A binder for this site on a Paenibacillus protein containing an HNH endonuclease signature motif had to fit two kinds of surface at once. One was a loop in which valine and leucine side chains lay among serines and a glycine, mixing greasy patches with polar backbone. The other was helical, offering tyrosine rings, hydroxyl groups and a lysine. The chemical problem was to cover the nonpolar parts without depriving the polar ones of hydrogen-bond partners.

The target sequence was: MTYFKYVDSLSGLVNYEPSSTTWKKVPNPTPWDSSKDRGAYITYYINTYGNPGWDWASYDIHHIKPREYGGGNEKSNLIPVPRSIHQQLITAWWNSYNKG

The starting binder was a nanobody with the sequence: QVQLVESGGGLVQAGGSLRLSCAASGFIEDVPRMAWYRQAPGKEREWVAAIIVLLDETKYADSVKGRFTISRDNAKNTVYLQMNSLKPEDTAVYYCYVLGGAEYWGQGTQVTVSA

Backbone model:
Amino acid sequence: MTYFKYVDSLSGLVNYEPSSTTWKKVPNPTPWDSSKDRGAYITYYINTYGNPGWDWASYDIHHIKPREYGGGNEKSNLIPVPRSIHQQLITAWWNSYNKG
Amino acid sequence: QVQLVESGGGLVQAGGSLRLSCAASGFIEDVPRMAWYRQAPGKEREWVAAIIVLLDETKYADSVKGRFTISRDNAKNTVYLQMNSLKPEDTAVYYCYVLGGAEYWGQGTQVTVSA
């Protein structure tokens, strides 16, 4: 199944799938506080890229390289994605990743 | 470690023009966004102009539309800001910003527009 490459129009970031080497889960993923870190990211996003005018409650902050595979909290690895797209397409694809 | 260096700032009379340049000290691949920001004394930093690379779009703050033009030269990893019809309220330190594998900020160049 093809990975959904969501594009964030203000930052220009793209949710690319892993390119070649199968990534392995890491023992100590970078922490992410779903309230504190999300709020700080939304503030950063608006101040840096502009206010997109949408309802942030309907968006998830997605790690392009997921934390469980060693992705970090750097801004180039964070992208806001509509929650339905994130859960139904992106997370669904990751649930099957590295199952073999 | 890539560094961004702005140049082209200075003192200019109202109605004049300046061209800012921002050069990277090394190559930055997969750059989704390049932008200019400015900060006047005692004010918050504000966005001025941006290039959204994948969409091939340029975007401008309302205060500079029609007067400023952002552009780039991919061969030289250089971002430009052409500033025309300058006003005293354009006086600020101008910062280059590049989003790539990391966030890159320049150290700023002063633009002063006299009446």

All structures and binding effects described here came from computation, not from experiment. Residues are numbered sequentially along each chain, without an antibody numbering scheme.

At the outset, the binder's Pro32 and Arg33 in CDR1 and Leu54 and Leu55 in CDR2 met the target loop, with Arg33 also reaching the helical surface. Framework Tyr37 rested on target Thr48 and hydrogen-bonded to its backbone. In CDR3, Tyr97, Leu99, Gly101 and Glu103 mainly faced the helical residues. Each round mutated the best binder so far, called the parent sequence, and was judged against it.

Round 1 changed isoleucine 52 to asparagine and glycine 101 to methionine, and the pair was predicted to impair binding severely. In CDR2, Ile52 had grazed target Ser9, Leu10 and Gly12, while the backbone of Gly101 had hydrogen-bonded to target Ser76. The variant could not be placed reliably on the target, and neither mutation could be blamed separately. Both were discarded.

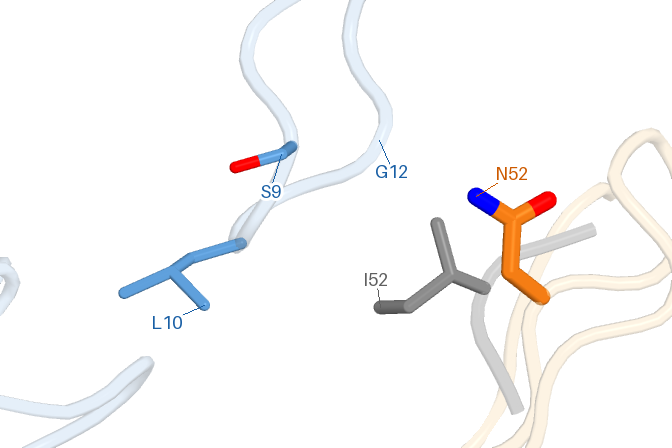
Isoleucine 52 to asparagine is overlaid on the parent pose, with the old side chain gray, the new one orange, and target Ser9, Leu10 and Gly12 blue. The close-ups each come from a single predicted structure, whose polar contacts are dashed; the text goes by what most predictions agree on, which may be fewer bonds.

In round 2, mutating leucine 54 to valine was predicted to improve binding. The leucine had leaned against target Val7, whereas the valine lay against target Val14. One hydrophobic contact thus replaced another, and the shorter, beta-branched side chain may have fitted this part of the loop more comfortably. Val54 entered the parent sequence.

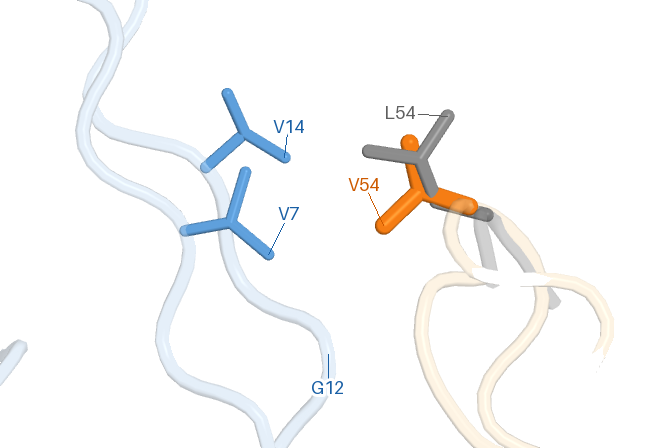
Leucine 54 to valine is shown beside target Val7, Gly12 and Val14.

Round 3 took arginine 33 to methionine, which was predicted to diminish binding greatly. Arg33 had hydrogen-bonded to the backbone of target Leu10 and Thr48 while lying against Ser11 and Tyr49, linking both halves of the site. Methionine is also long and flexible, but its side chain cannot donate hydrogen bonds to backbone carbonyls. That loss plausibly explained why no dependable complex emerged, and the arginine stayed.

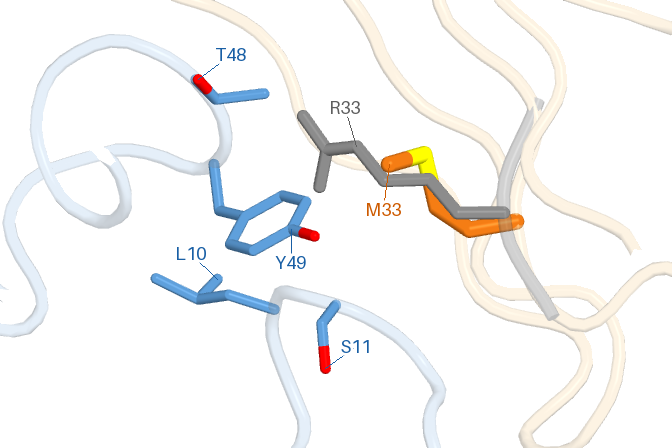
Arginine 33 to methionine is overlaid on the parent pose with target Leu10, Ser11, Thr48 and Tyr49.

The round 4 variant, glycine 101 to glutamate, was predicted to bind more tightly. Its backbone kept the hydrogen bond to target Ser76, and no new contact accounted for the gain. The result did show that this CDR3 position had room for a side chain in the model. Glu101 was carried forward.

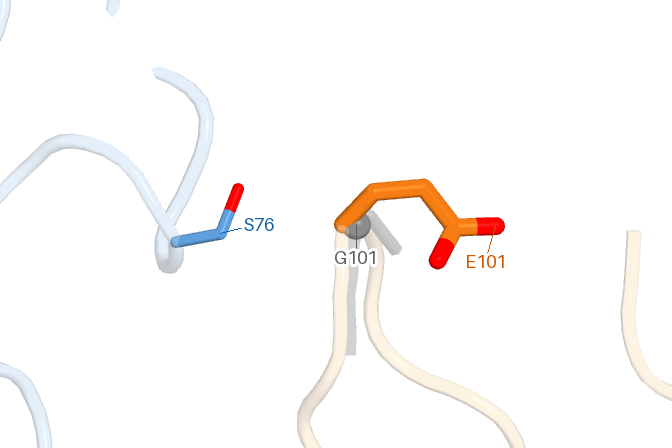
Glycine 101 to glutamate is shown with target Ser76.

Round 5 combined proline 32 to alanine with lysine 59 to proline, and together they were predicted to boost binding. Ala32 covered target Gly12 and Leu13 just as the proline had. In CDR2, Lys59 had touched target Leu10, but Pro59 found no lasting partner. Elsewhere, binder Tyr97 settled against target Tyr49 and gave up its hydrogen bond to Tyr44. Binder Arg33 lost its bond to the backbone of target Thr48, and binder Ile52 eased off target Leu10.

More contacts vanished than appeared, so they did not readily explain the improvement. Because proline restricts the backbone, removing one and adding another may have changed the binder's preferred shape, though neither mutation could be credited alone. Both joined the parent sequence.

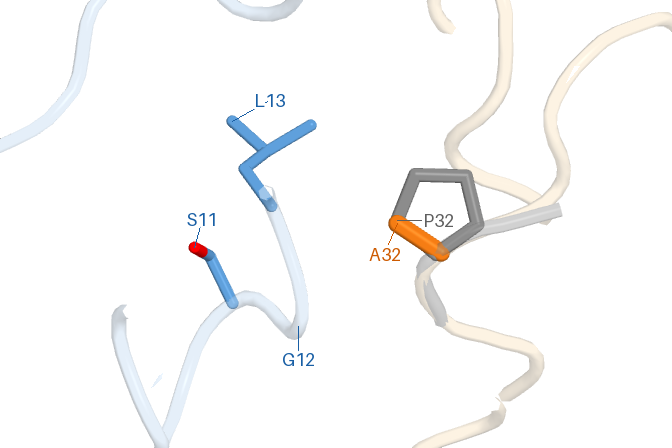
Proline 32 to alanine is shown against target Ser11, Gly12 and Leu13.

Mutating isoleucine 52 to phenylalanine in round 6 was predicted to impair binding sharply. The light contacts with target Ser9, Leu10 and Gly12 gave way to a complex too uncertain to interpret. Since phenylalanine is also hydrophobic, the size or shape of its ring was the likelier difficulty. Ile52 was retained.

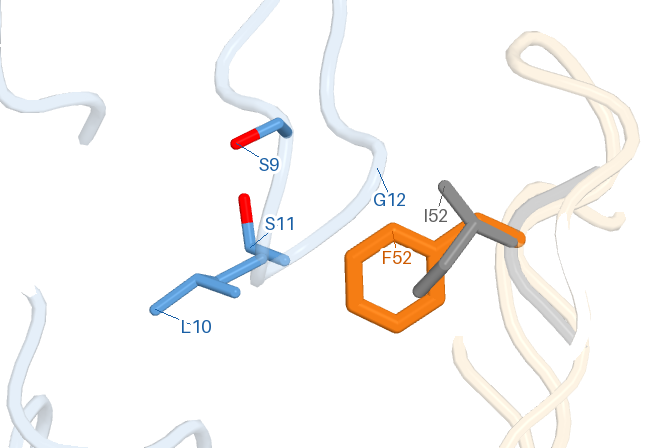
Isoleucine 52 to phenylalanine is superimposed on the parent pose near target Ser9, Leu10, Ser11 and Gly12.

Round 7 changed tyrosine 97 to phenylalanine, and the variant was predicted to bind more weakly. In the parent sequence, Tyr97 both hydrogen-bonded to target Tyr49 and rested against it. Phe97 held no steady contact despite having the same ring, which suggested that the hydroxyl helped keep that ring in place. The mutation was dropped.

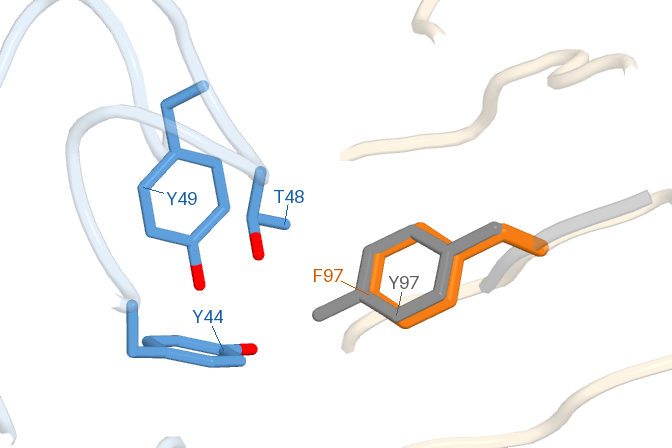
Tyrosine 97 to phenylalanine is shown with target Tyr44, Thr48 and Tyr49.

In round 8, arginine 33 to phenylalanine was predicted to diminish binding drastically. Arg33 had still bonded to the backbone of target Leu10 and lain along Ser11 and Tyr49, but the variant had no credible bound arrangement. An aromatic ring can pack against tyrosine, yet here it apparently could not replace a flexible hydrogen-bond donor. The parent sequence stood.

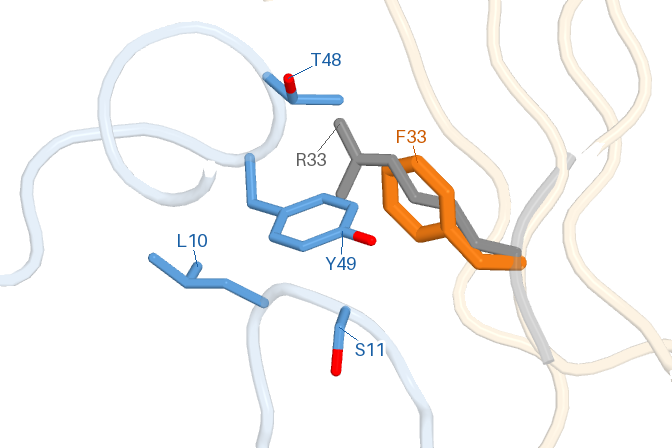
Arginine 33 to phenylalanine is overlaid on the parent pose among target Leu10, Ser11, Thr48 and Tyr49.

Round 9 paired glycine 100 to asparagine with glutamate 103 to tyrosine, giving a design predicted to bind far more weakly. Gly100 had only brushed target Ser76, whereas Glu103 had hydrogen-bonded to target Tyr44 and lain against Lys75. No reliable complex was obtained. Crowding at position 100 or removal of a negative charge near the lysine could each have contributed, and neither mutation was kept.

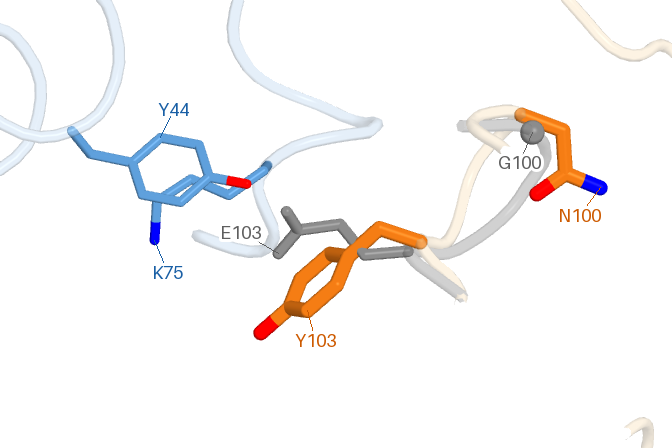
Glutamate 103 to tyrosine, with glycine 100 to asparagine, is superimposed on the parent pose near target Tyr44 and Lys75.

Leucine 99 to tyrosine, in round 10, was predicted to impair binding greatly. Leu99 had nestled among target Leu13, Tyr49 and Ser76, where the loop met the helical surface. A longer, rigid side chain with a polar tip probably suited that junction poorly. The variant found no convincing position on the target and was set aside.

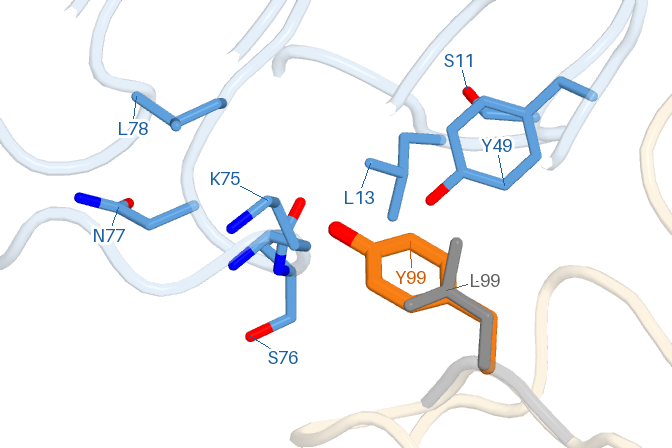
Leucine 99 to tyrosine is overlaid on the parent pose amid target residues including Leu13, Tyr49, Lys75 and Ser76.

Round 11 changed leucine 99 to phenylalanine and glutamate 103 to phenylalanine, a combination predicted to diminish binding severely. The parent's contacts, from Leu99 to target Leu13, Tyr49 and Ser76 and from Glu103 to target Tyr44 and Lys75, had no trustworthy counterparts in the new model. Added bulk and the missing carboxylate were both possible causes, and the pair was rejected.

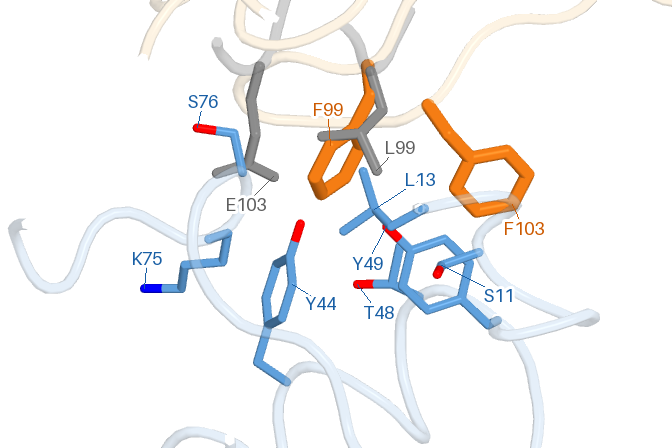
Leucine 99 to phenylalanine and glutamate 103 to phenylalanine are shown with target residues including Leu13, Tyr44, Tyr49 and Lys75.

With isoleucine 52 to threonine in round 12, the nanobody was predicted to bind much more weakly. Thr52 pressed on target Gly12, where isoleucine had lightly spanned Ser9, Leu10 and Gly12. Threonine preserves beta branching but is smaller and polar. So modest a change in contacts hardly explained so large a penalty, and Ile52, which was kept, may also have supported the shape of CDR2.

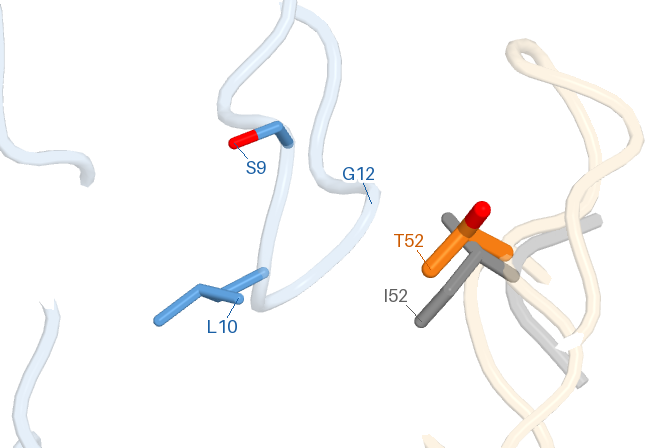
Isoleucine 52 to threonine is shown beside target Ser9, Leu10 and Gly12.

Round 13 shortened glutamate 103 to aspartate and was predicted to leave binding essentially unchanged. Asp103 preserved the hydrogen bond to target Tyr44 and the contact with Lys75, suggesting that the carboxylate mattered more than its exact reach. Binder Arg33 regained its bond to the backbone of target Thr48, and binder Tyr97 bonded to target Tyr44 and touched Thr48, while binder Leu55 lost contact with target Val7. These exchanges brought no clear advantage, so Glu103 remained.

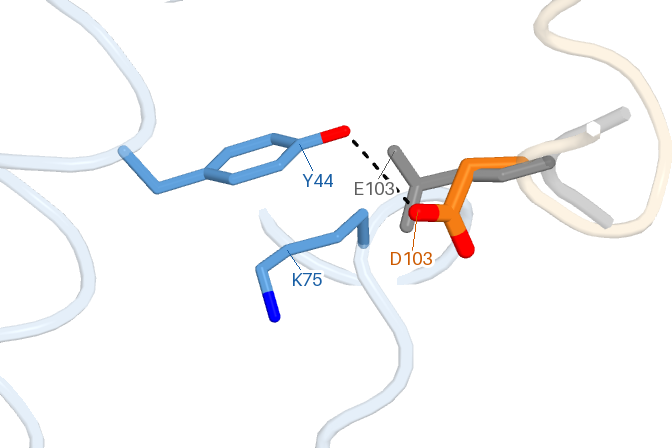
Glutamate 103 to aspartate is shown with target Tyr44 and Lys75.

In round 14, tyrosine 97 to asparagine and glycine 100 to alanine were together predicted to impair binding heavily. Asn97 made no persistent contact to replace the tyrosine's packing and hydrogen bond with target Tyr49. Ala100 skimmed target Ser76 as glycine had, and binder Glu103 came away from target Lys75. Asparagine was perhaps too short to stand in for tyrosine, although a cost from the alanine could not be excluded. Neither was adopted.

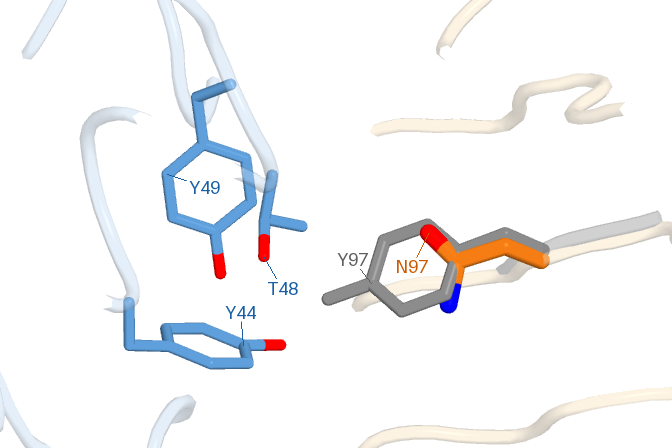
Tyrosine 97 to asparagine is shown near target Tyr44, Thr48 and Tyr49.

Round 15 mutated isoleucine 52 to tyrosine, which was predicted to diminish binding sharply. In place of isoleucine's glancing contacts, Tyr52 hydrogen-bonded to the backbone of target Ser9 and Leu10 and lay against Ser9, Ser11 and Gly12. However, the binder shifted. Its Ala32 left target Gly12 and Leu13, its Arg33 switched backbone partners from target Leu10 to Ser11, and its Leu99 picked up target Lys75. The ring seemed to have gained local contacts by displacing a better overall fit, and isoleucine stayed.

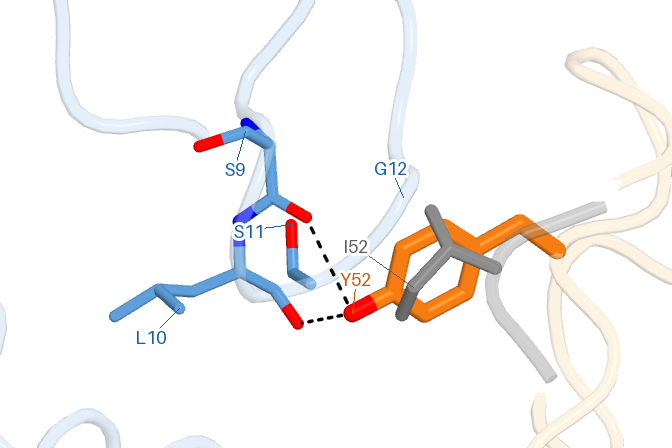
Isoleucine 52 to tyrosine is shown against target Ser9, Leu10, Ser11 and Gly12.

The variant from round 16, arginine 33 to glycine, was predicted to bind far more weakly. Glycine removed the side chain that had bonded to the backbone of target Leu10 and covered Ser11 and Tyr49, and the binder's placement became uncertain. Like methionine and phenylalanine, it lacked the charged, hydrogen-bonding guanidinium group, a plausible common cause. Arg33 was retained.

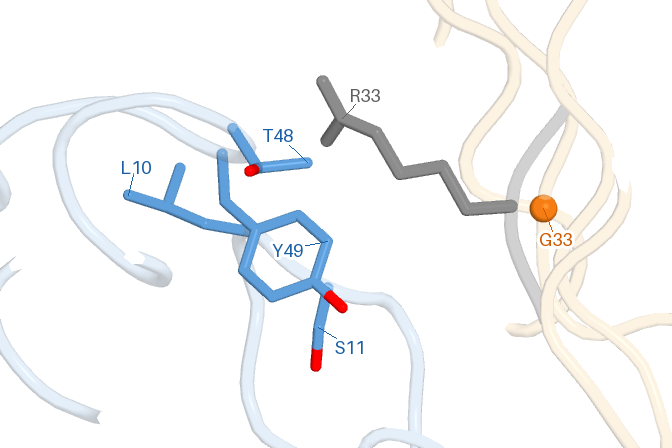
Arginine 33 to glycine is superimposed on the parent pose with target Leu10, Ser11, Thr48 and Tyr49.

In round 17, leucine 99 to arginine was predicted to impair binding severely. Leucine's fit against target Leu13, Tyr49 and Ser76 gave way to an unreliable model. Arginine would have brought a charge into a largely nonpolar junction and, like both aromatic replacements, may simply have been too large. The parent sequence was left as it was.

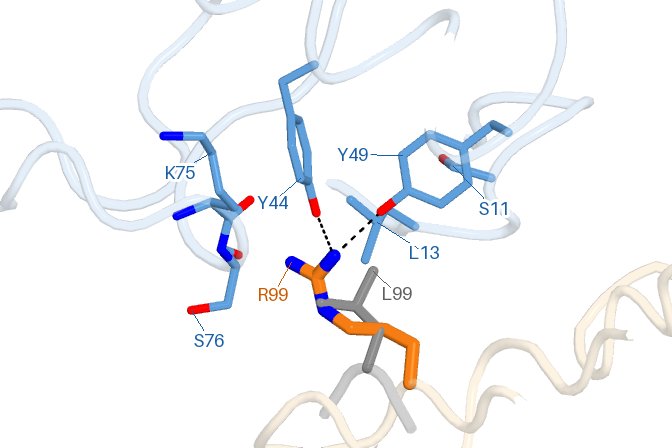
Leucine 99 to arginine is shown among target residues including Leu13, Tyr49, Lys75 and Ser76.

The best design overall carried proline 32 to alanine, leucine 54 to valine, lysine 59 to proline and glycine 101 to glutamate. It was predicted to bind far more tightly than the starting nanobody, and its interface was modelled with confidence.

Its sequence was: QVQLVESGGGLVQAGGSLRLSCAASGFIEDVARMAWYRQAPGKEREWVAAIIVVLDETPYADSVKGRFTISRDNAKNTVYLQMNSLKPEDTAVYYCYVLGEAEYWGQGTQVTVSA

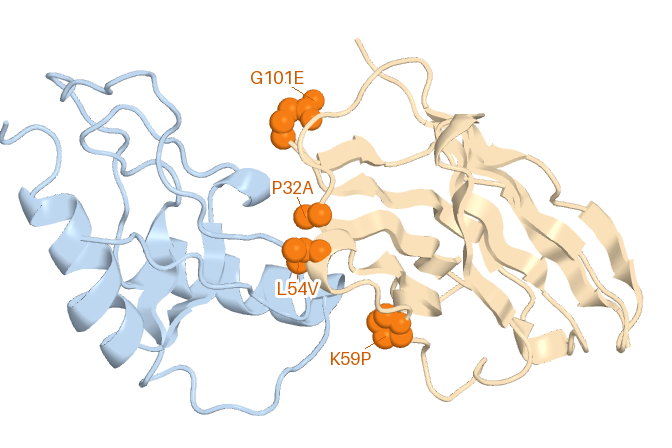
The whole final complex is shown with the target pale blue, the binder pale orange, and side chains that differ from the start as orange spheres.

Along the target loop, the predictions favored a binder with arginine at 33, donating a hydrogen bond to the backbone of target Leu10, and aliphatic side chains nearby. These were isoleucine at 52, however light its contacts, valine at 54 against target Val14, and alanine at 32, whose benefit was seen only together with proline at 59. Toward the helical surface, they favored leucine at 99, tyrosine with its hydroxyl at 97, glutamate over glycine at 101, and either acidic residue at 103 beside target Tyr44 and Lys75. Binder Tyr37 and Leu55 also contributed contacts but were never varied. The predictions argued against giving up the arginine at 33 or the hydroxyl at 97, placing aromatic or small polar residues at 52, and putting bulky or charged side chains at 99.